The target is the DNA binding domain of an excisionase family protein from Ruegeria.

Target sequence: MSAPIPTPNQSSDLSVKETCRELQVSPSTVWRWLGSGELSGYKTGRVTRIDRASIDAFKARNRIQPSEASDAA

Starting minibinder sequence: SALAIVDYYLDLFLYYQDQEGGEEKAREALKGLRALYREFLRLAAENGDSAELYEATDVLKNFINWVKDYDDDADDDD

Predicted structure:
């Protein structure tokens, strides 16, 4: 039975600092979301990386419903 | 405030971790964060919780758990 832990992919995953900038939040907020499981990450040696997929899932989860916005075009 | 102090040290840690040759200063910031965590635990035990202290302590707890291998990799190899 294989573990569901994904292989690290450094080409698109973000550092904590980059995550703060992309999401416009403080470092304490990012660490809180890692602890609560709203974001997922891993360590590569001494560096913490946040999964690109988890950032995309976070944005999708908090996205404004587009059905009303589609009128404006 | 307690969260502002935590964010100050977190910013230092992240800044120096990203710098070439910044390992020693990143470790210094980590030491500061661990000391701050112990102090906040002590204050909560002596004076009771507040929402601000609880939140700052919880952030520190999560951070320290995420980086606990940092000291192992850097230091203790005997």
């Amino acid at each position: 039975m294989s573990a569901p832990i994904p292989t690290p992919n450094q080409s698109s995953d973000l550092s904590v600092k980059e995550t703060c900038r992309e999401l416009q939040v403080s470092p304490s907020t990012v660490w809180r979301w890692l602890g609560s499981g709203e974001l997922s990450g891993y360590k590569t040696g001494r560096v913490t990386r946040i999964d690109r997929a988890s950032i995309d899932a976070f944005k999708a989860r908090n996205r404004i419903q587009p059905s009303e916005a589609s009128d404006a075009a | 405030s307690a969260l502002a102090i935590v964010d100050y040290y977190l910013d230092l840690f992240l800044y120096y971790q990203d710098q070439e040759g910044g390992e020693e200063k990143a470790r210094e910031a980590l030491k500061g964060l661990r000391a701050l965590y112990r102090e906040f635990l002590r204050l909560a035990a002596e004076n009771g919780d507040s929402a601000e202290l609880y939140e700052a302590t919880d952030v520190l707890k999560n951070f320290i758990n995420w980086v606990k291998d940092y000291d192992d990799d850097a230091d203790d190899d005997d």

All structures and outcomes here are computed predictions, and none has been tested in the lab.

The first variant puts D11Y and F63L into the binder, and its predicted binding outlook is likely neutral. In helix 1, Y11 rests against target P27, which the aspartate only grazes. In helix 3, leucine takes over the phenylalanine's contact with target W31. The added packing brings no net benefit, so the starting design remains the current lead.

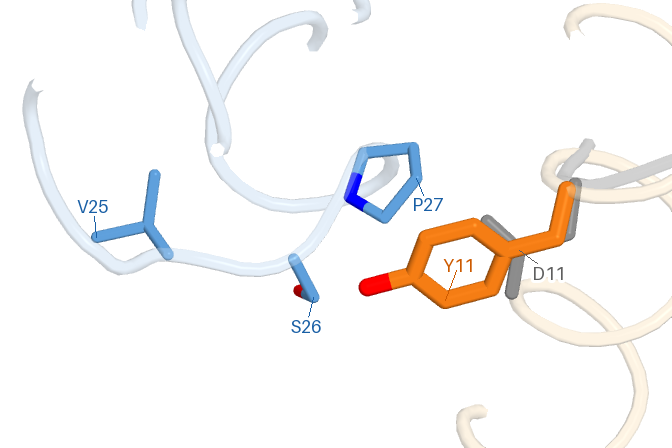
Binder D11Y beside target V25, S26 and P27, with the old side chain gray, the new one orange and target residues blue. The close-ups each come from a single predicted structure, whose polar contacts are dashed; some don't hold up in repeat predictions, and the text doesn't count them.

Next come Q17R, E55D, V67L and D69P, and the computed verdict is a loss. In the current lead, Q17 hydrogen bonds to the backbone of target R46 and E55 forms a salt bridge with target R32, while V67 and D69 hardly reach the target. The variant cannot be placed reliably, so there are no new contacts to compare. Proline may disturb helix 3, but any of the four mutations could contribute.

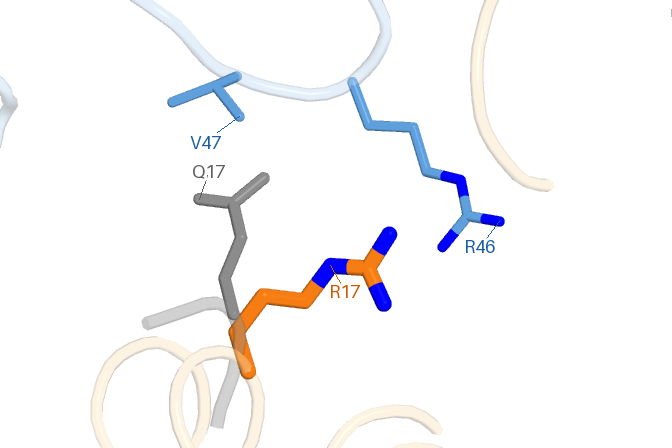
Binder Q17R with target R46 and V47.

The calculations indicate that D11N with L30V favors complex formation. N11 only brushes target P27, as D11 does, and position 30 in helix 2 has no lasting target contact with either side chain. Binder D7 gains packing against target S28. Removing a negative charge one turn from D7 might help it settle, but the contacts do not really explain the gain. This variant becomes the current lead.

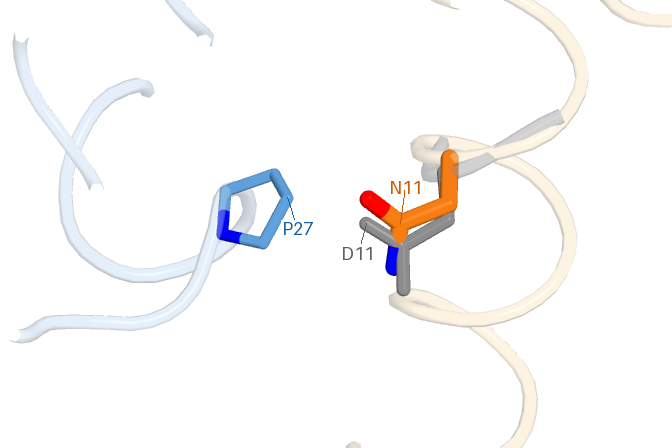
Binder D11N with target P27.

V59L with D69W is predicted to weaken binding sharply. In the current lead, V59 lies against target S28 and R32, and D69 now makes a salt bridge to target K43 and a backbone hydrogen bond to target R46. No dependable complex emerges for the variant. Tryptophan cannot replace that charge pair and adds considerable bulk, which makes it a plausible cause, though V59L is not tested separately.

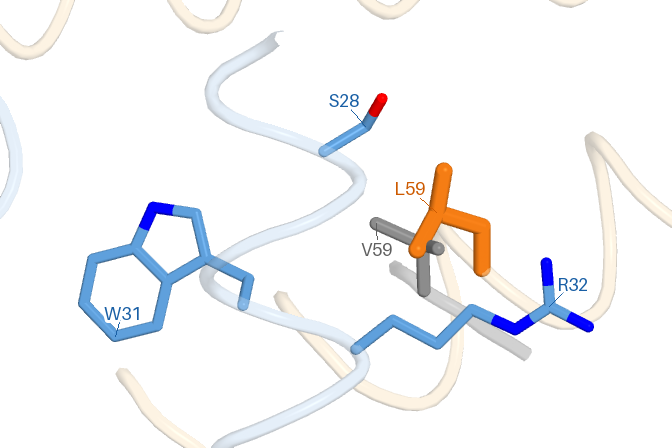
Binder V59L with target S28, W31 and R32.

For L14I with Y70W, the predicted binding outlook is likely negative. I14 touches target V16, K17 and P27 just as leucine does. W70 keeps the tyrosine's packing against target R46 and even adds a backbone hydrogen bond to it. These contacts do not account for the loss. One possibility is that beta-branched isoleucine suits helix 1 less well than leucine.

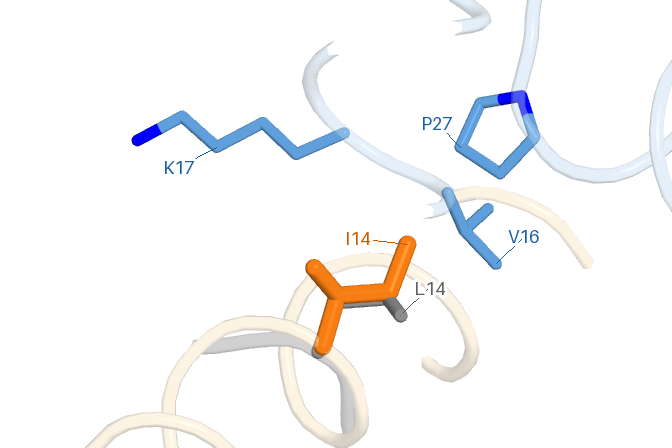
Binder L14I with target V16, K17 and P27.

On L10M with E55D, the computed verdict is neutral. Methionine covers the same patch as leucine, target P27, S28 and W31. D55 makes a salt bridge to target R32, whereas E55 has no steady partner in the current lead, but binder D7 loses its packing against target S28. These changes may offset each other, and neither mutation is kept.

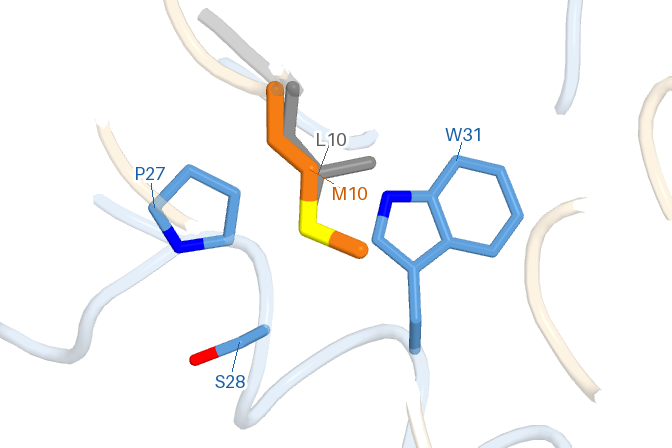
Binder L10M with target P27, S28 and W31.

In the calculations, D7N with W66V is neutral toward complex formation. N7 retains the hydrogen bonds to target S28 and its backbone but drops the one to target S26. W66 spreads across target W31, L34, G41 and T48 and hydrogen bonds to T48, while valine keeps only the W31 contact and the backbone hydrogen bond to target K43. Much of the large ring's reach therefore seems dispensable. The current lead stays.

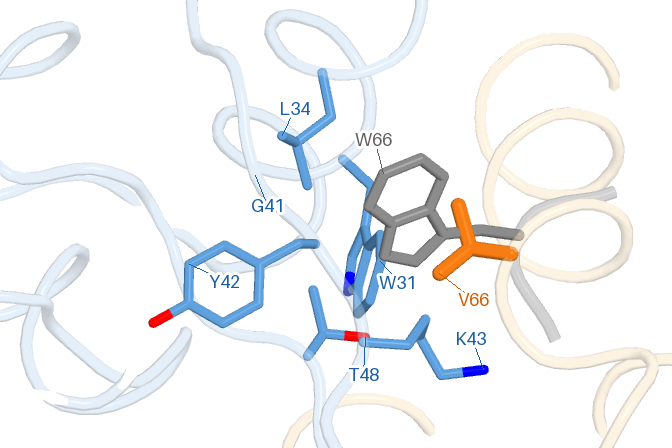
Binder W66V with target W31, L34, G41, Y42, K43 and T48.

Introducing D7I, F63W, V67Y and Y70W is expected to weaken binding greatly, and the variant finds no convincing position on the target. Isoleucine cannot make the side-chain hydrogen bonds that D7 forms with target S26 and S28. The other mutations all enlarge helix 3 residues, near target W31, K43 and R46 respectively. Lost polar contacts and crowding are both reasonable explanations.

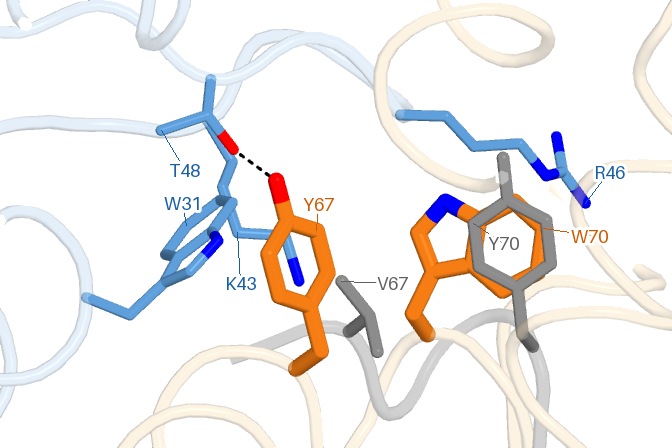
Binder V67Y and Y70W with target W31, K43, R46 and T48.

For E55D, V59A, W66V and D76P together, the predicted binding outlook is likely positive. D55 comes into contact with target R32, as does the unchanged binder D58, and A59 still reaches target S28 and R32. V66 gives up the tryptophan's wider contacts but sits against target W31 and K43, with its backbone hydrogen bond intact. Loop position 76 has no steady target contact before or after. Smaller side chains may let helix 3 seat more comfortably, though no single mutation can take the credit. All four enter the current lead.

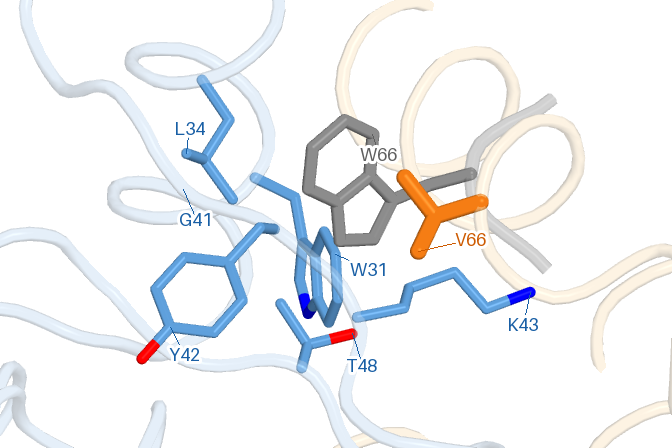
Binder W66V shown among target W31, L34, G41, Y42, K43 and T48.

N62L with V67N gets a computed verdict of a gain. N62 contacts only target G35, whereas L62 also reaches target W31 and L34, a nonpolar surface that should suit leucine. N67 skims target W31, K43 and R46, where valine has no consistent contact. The new packing at position 62 looks the likelier contributor, but that is an inference, and both mutations are carried forward.

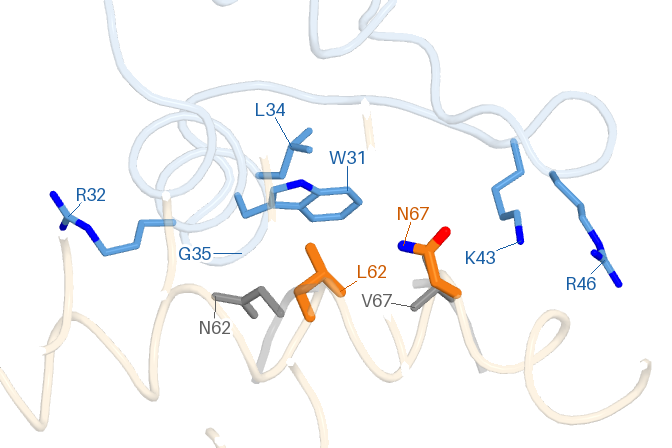
Binder N62L and V67N with target W31, R32, L34, G35, K43 and R46.

The calculations indicate that D7M, L10F, N67V and D69W together strongly disfavor complex formation. No trustworthy bound structure results. The mutations remove both the D7 carboxylate that engages target S26 and S28 and the D69 carboxylate that pairs with target K43, so polar anchors on two helices probably go at once. The effects of a rigid ring at position 10 and of losing the light N67 contacts cannot be separated out.

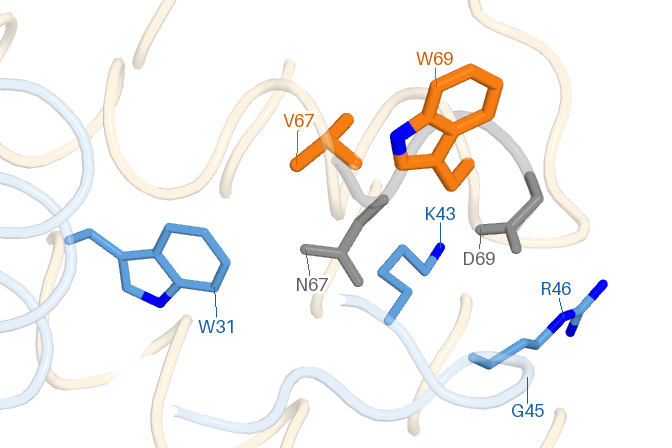
Binder D69W and N67V, laid onto the earlier design's pose, with target W31, K43, G45 and R46.

F63L with V66T weakens binding in the prediction. L63 still meets target W31. T66 keeps the backbone hydrogen bond to target K43 but loses the valine's packing against both W31 and K43. Elsewhere, binder N67 gains a hydrogen bond to target K43, binder D69 loses its salt bridge to that lysine, and binder N11 loses the packing it has by now developed with target P27. Since F63L appears earlier in a neutral variant, the stronger suspect is threonine, which puts a hydroxyl where a methyl group sat.

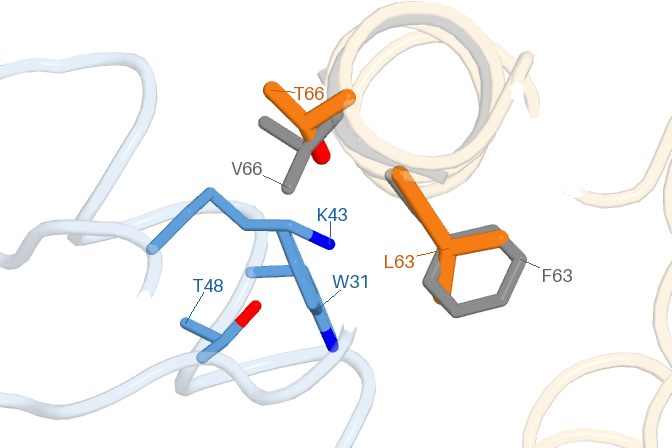
Binder V66T and F63L with target W31, K43 and T48.

With L10D and N11Q, the modelled binding outlook is likely negative. L10 spans target P27, S28 and W31, but aspartate reaches only P27. Q11 keeps the asparagine's contact with that proline, and binder D7 shifts its packing from target S28 to P27. A short, charged side chain is probably a poor cover for this largely nonpolar patch.

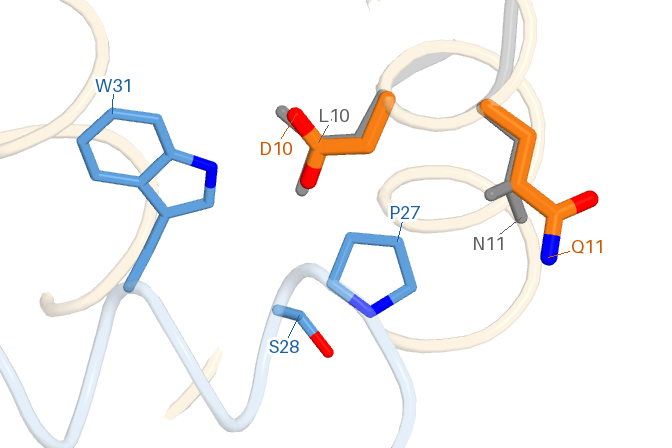
Binder L10D and N11Q with target P27, S28 and W31.

For D7R with Y70D, the computed verdict is a large loss, with no clear docking arrangement. D7 is a compact hydrogen bond acceptor beside target S26 and S28, whereas arginine is a long donor. Y70D removes the ring that lies against target R46. An aspartate could in principle pair with that arginine, but any such attraction fails to rescue this combination.

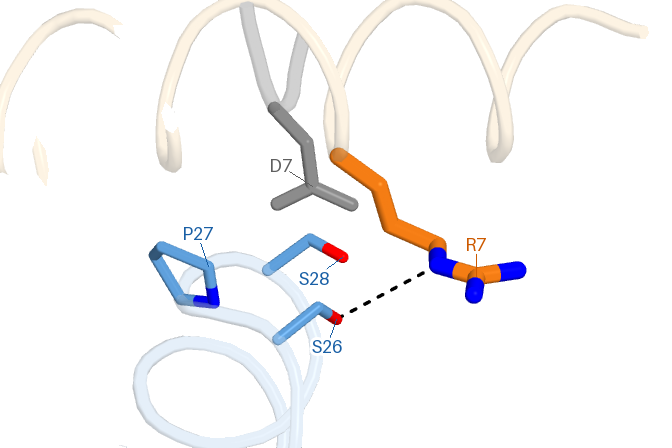
Binder D7R with target S26, P27 and S28.

According to the calculations, D7V with F63Y strongly disfavors complex formation. Valine has no side-chain group to hydrogen bond with the target serines, and tyrosine adds a hydroxyl to the ring touching target W31. The variant's placement is too uncertain to inspect, but the result fits the other large losses in which D7 gives way to a nonpolar or basic residue.

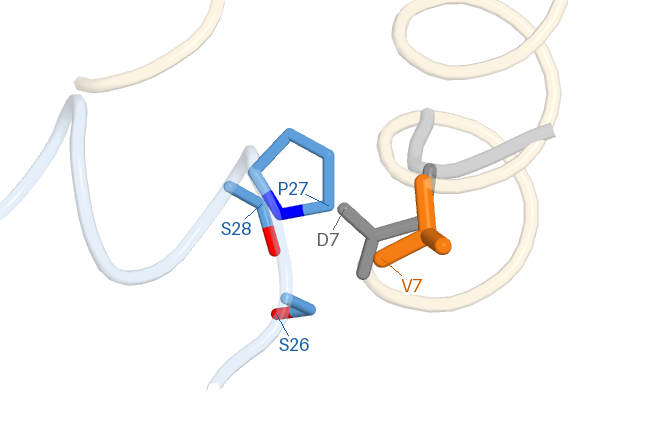
Binder D7V, laid onto the earlier design's pose, with target S26, P27 and S28.

L10M with A59I is predicted to strengthen binding. Both positions keep their partners: target P27, S28 and W31 for M10, and target S28 and R32 for I59. Binder D55 gains a salt bridge to target R32, while binder D58 stops packing against it. Isoleucine may fill the space more fully and help orient the arginine, though methionine could also contribute in this background. This variant becomes the current lead.

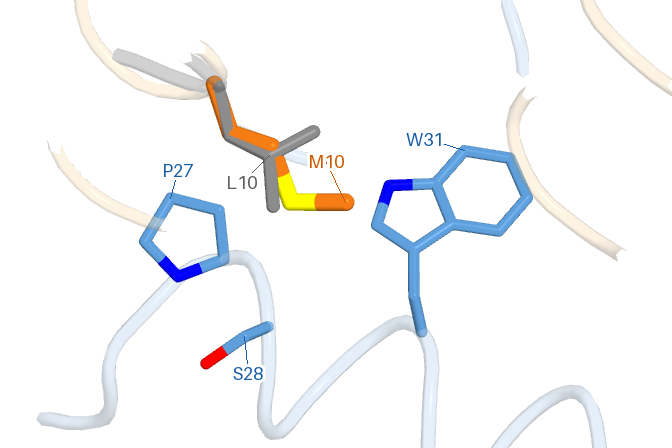
Binder L10M beside target P27, S28 and W31.

The predicted binding outlook for D7N with Y70F is likely neutral. N7 preserves the hydrogen bonds to target S28, although it loses its packing there and the bond to target S26. F70 lies against target R46 as tyrosine does. This suggests that neither the charge at position 7 nor the hydroxyl at position 70 is essential. The current lead is unchanged.

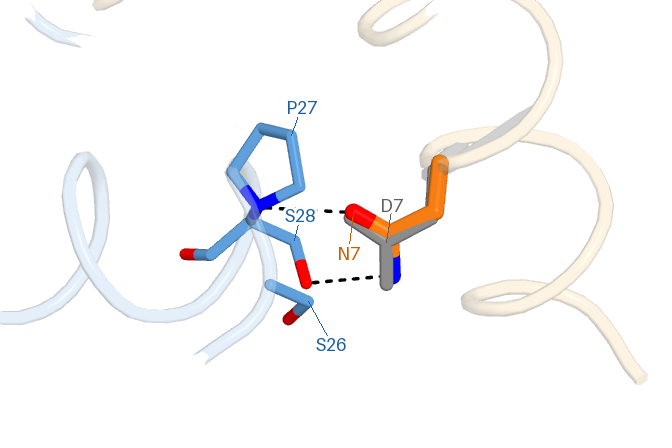
Binder D7N with target S26, P27 and S28.

On D18R with N67L, the computed verdict is a large loss, and no reliable complex is found. D18 forms a salt bridge with target K17, so arginine would turn an attraction into a likely repulsion. N67 makes only glancing contacts, which points toward the charge reversal. Still, both variants with leucine at position 67 fare worse, so it cannot be cleared.

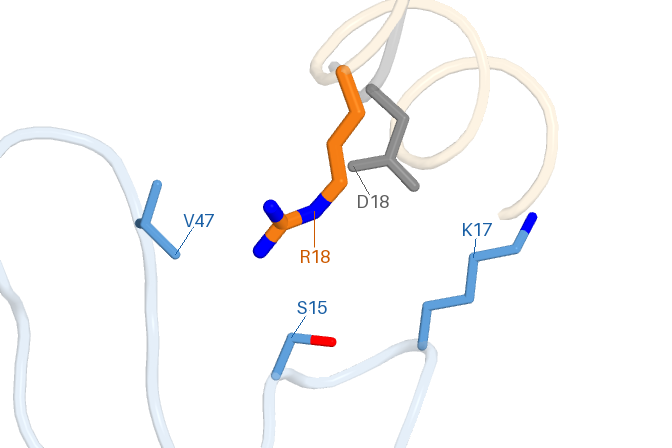
Binder D18R with target S15, K17 and V47.

The best design overall carries L10M, D11N, L30V, E55D, V59I, N62L, W66V, V67N and D76P relative to the start. It is predicted to be far better than the starting design, and its interface is modelled with confidence.

Final sequence: SALAIVDYYMNLFLYYQDQEGGEEKAREAVKGLRALYREFLRLAAENGDSAELYDATDILKLFINVNKDYDDDADPDD

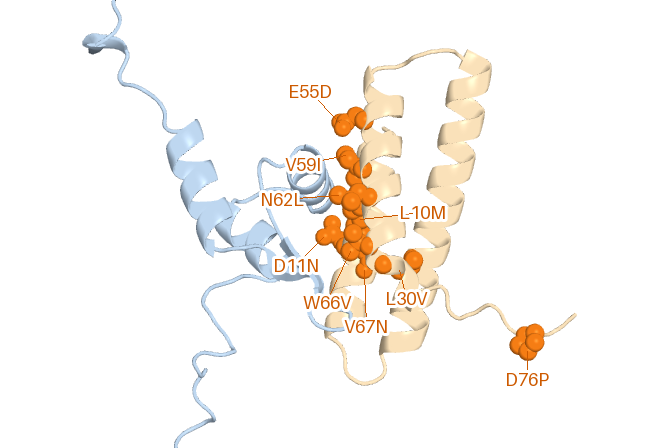
The whole final complex, with the target pale blue, the binder pale orange and side chains that differ from the start as orange spheres.

The predictions favor a binder that surrounds target W31 and P27 with nonpolar side chains. On helix 1, that means methionine or leucine at position 10 and leucine at 14. On helix 3, it means L62, F63 and a nonpolar residue at 66, where valine is enough, with I59 covering target S28 and R32 alongside.

Around that core, they favor a short hydrogen bond acceptor at binder position 7, aspartate or asparagine, facing target S28. Binder D18, E23, D55 and D69 supply negative charges for target K17, R46, R32 and K43 respectively. Target R46 also takes a backbone hydrogen bond from binder Q17 and packing from a tyrosine or phenylalanine at binder position 70.

The predictions argue against nonpolar or basic residues at binder position 7, aspartate at 10, threonine at 66, charge reversal at 18, tryptophan or proline at 69, and larger rings at 63 or 70. Each of these appears only together with other mutations, so treat them individually as likely liabilities.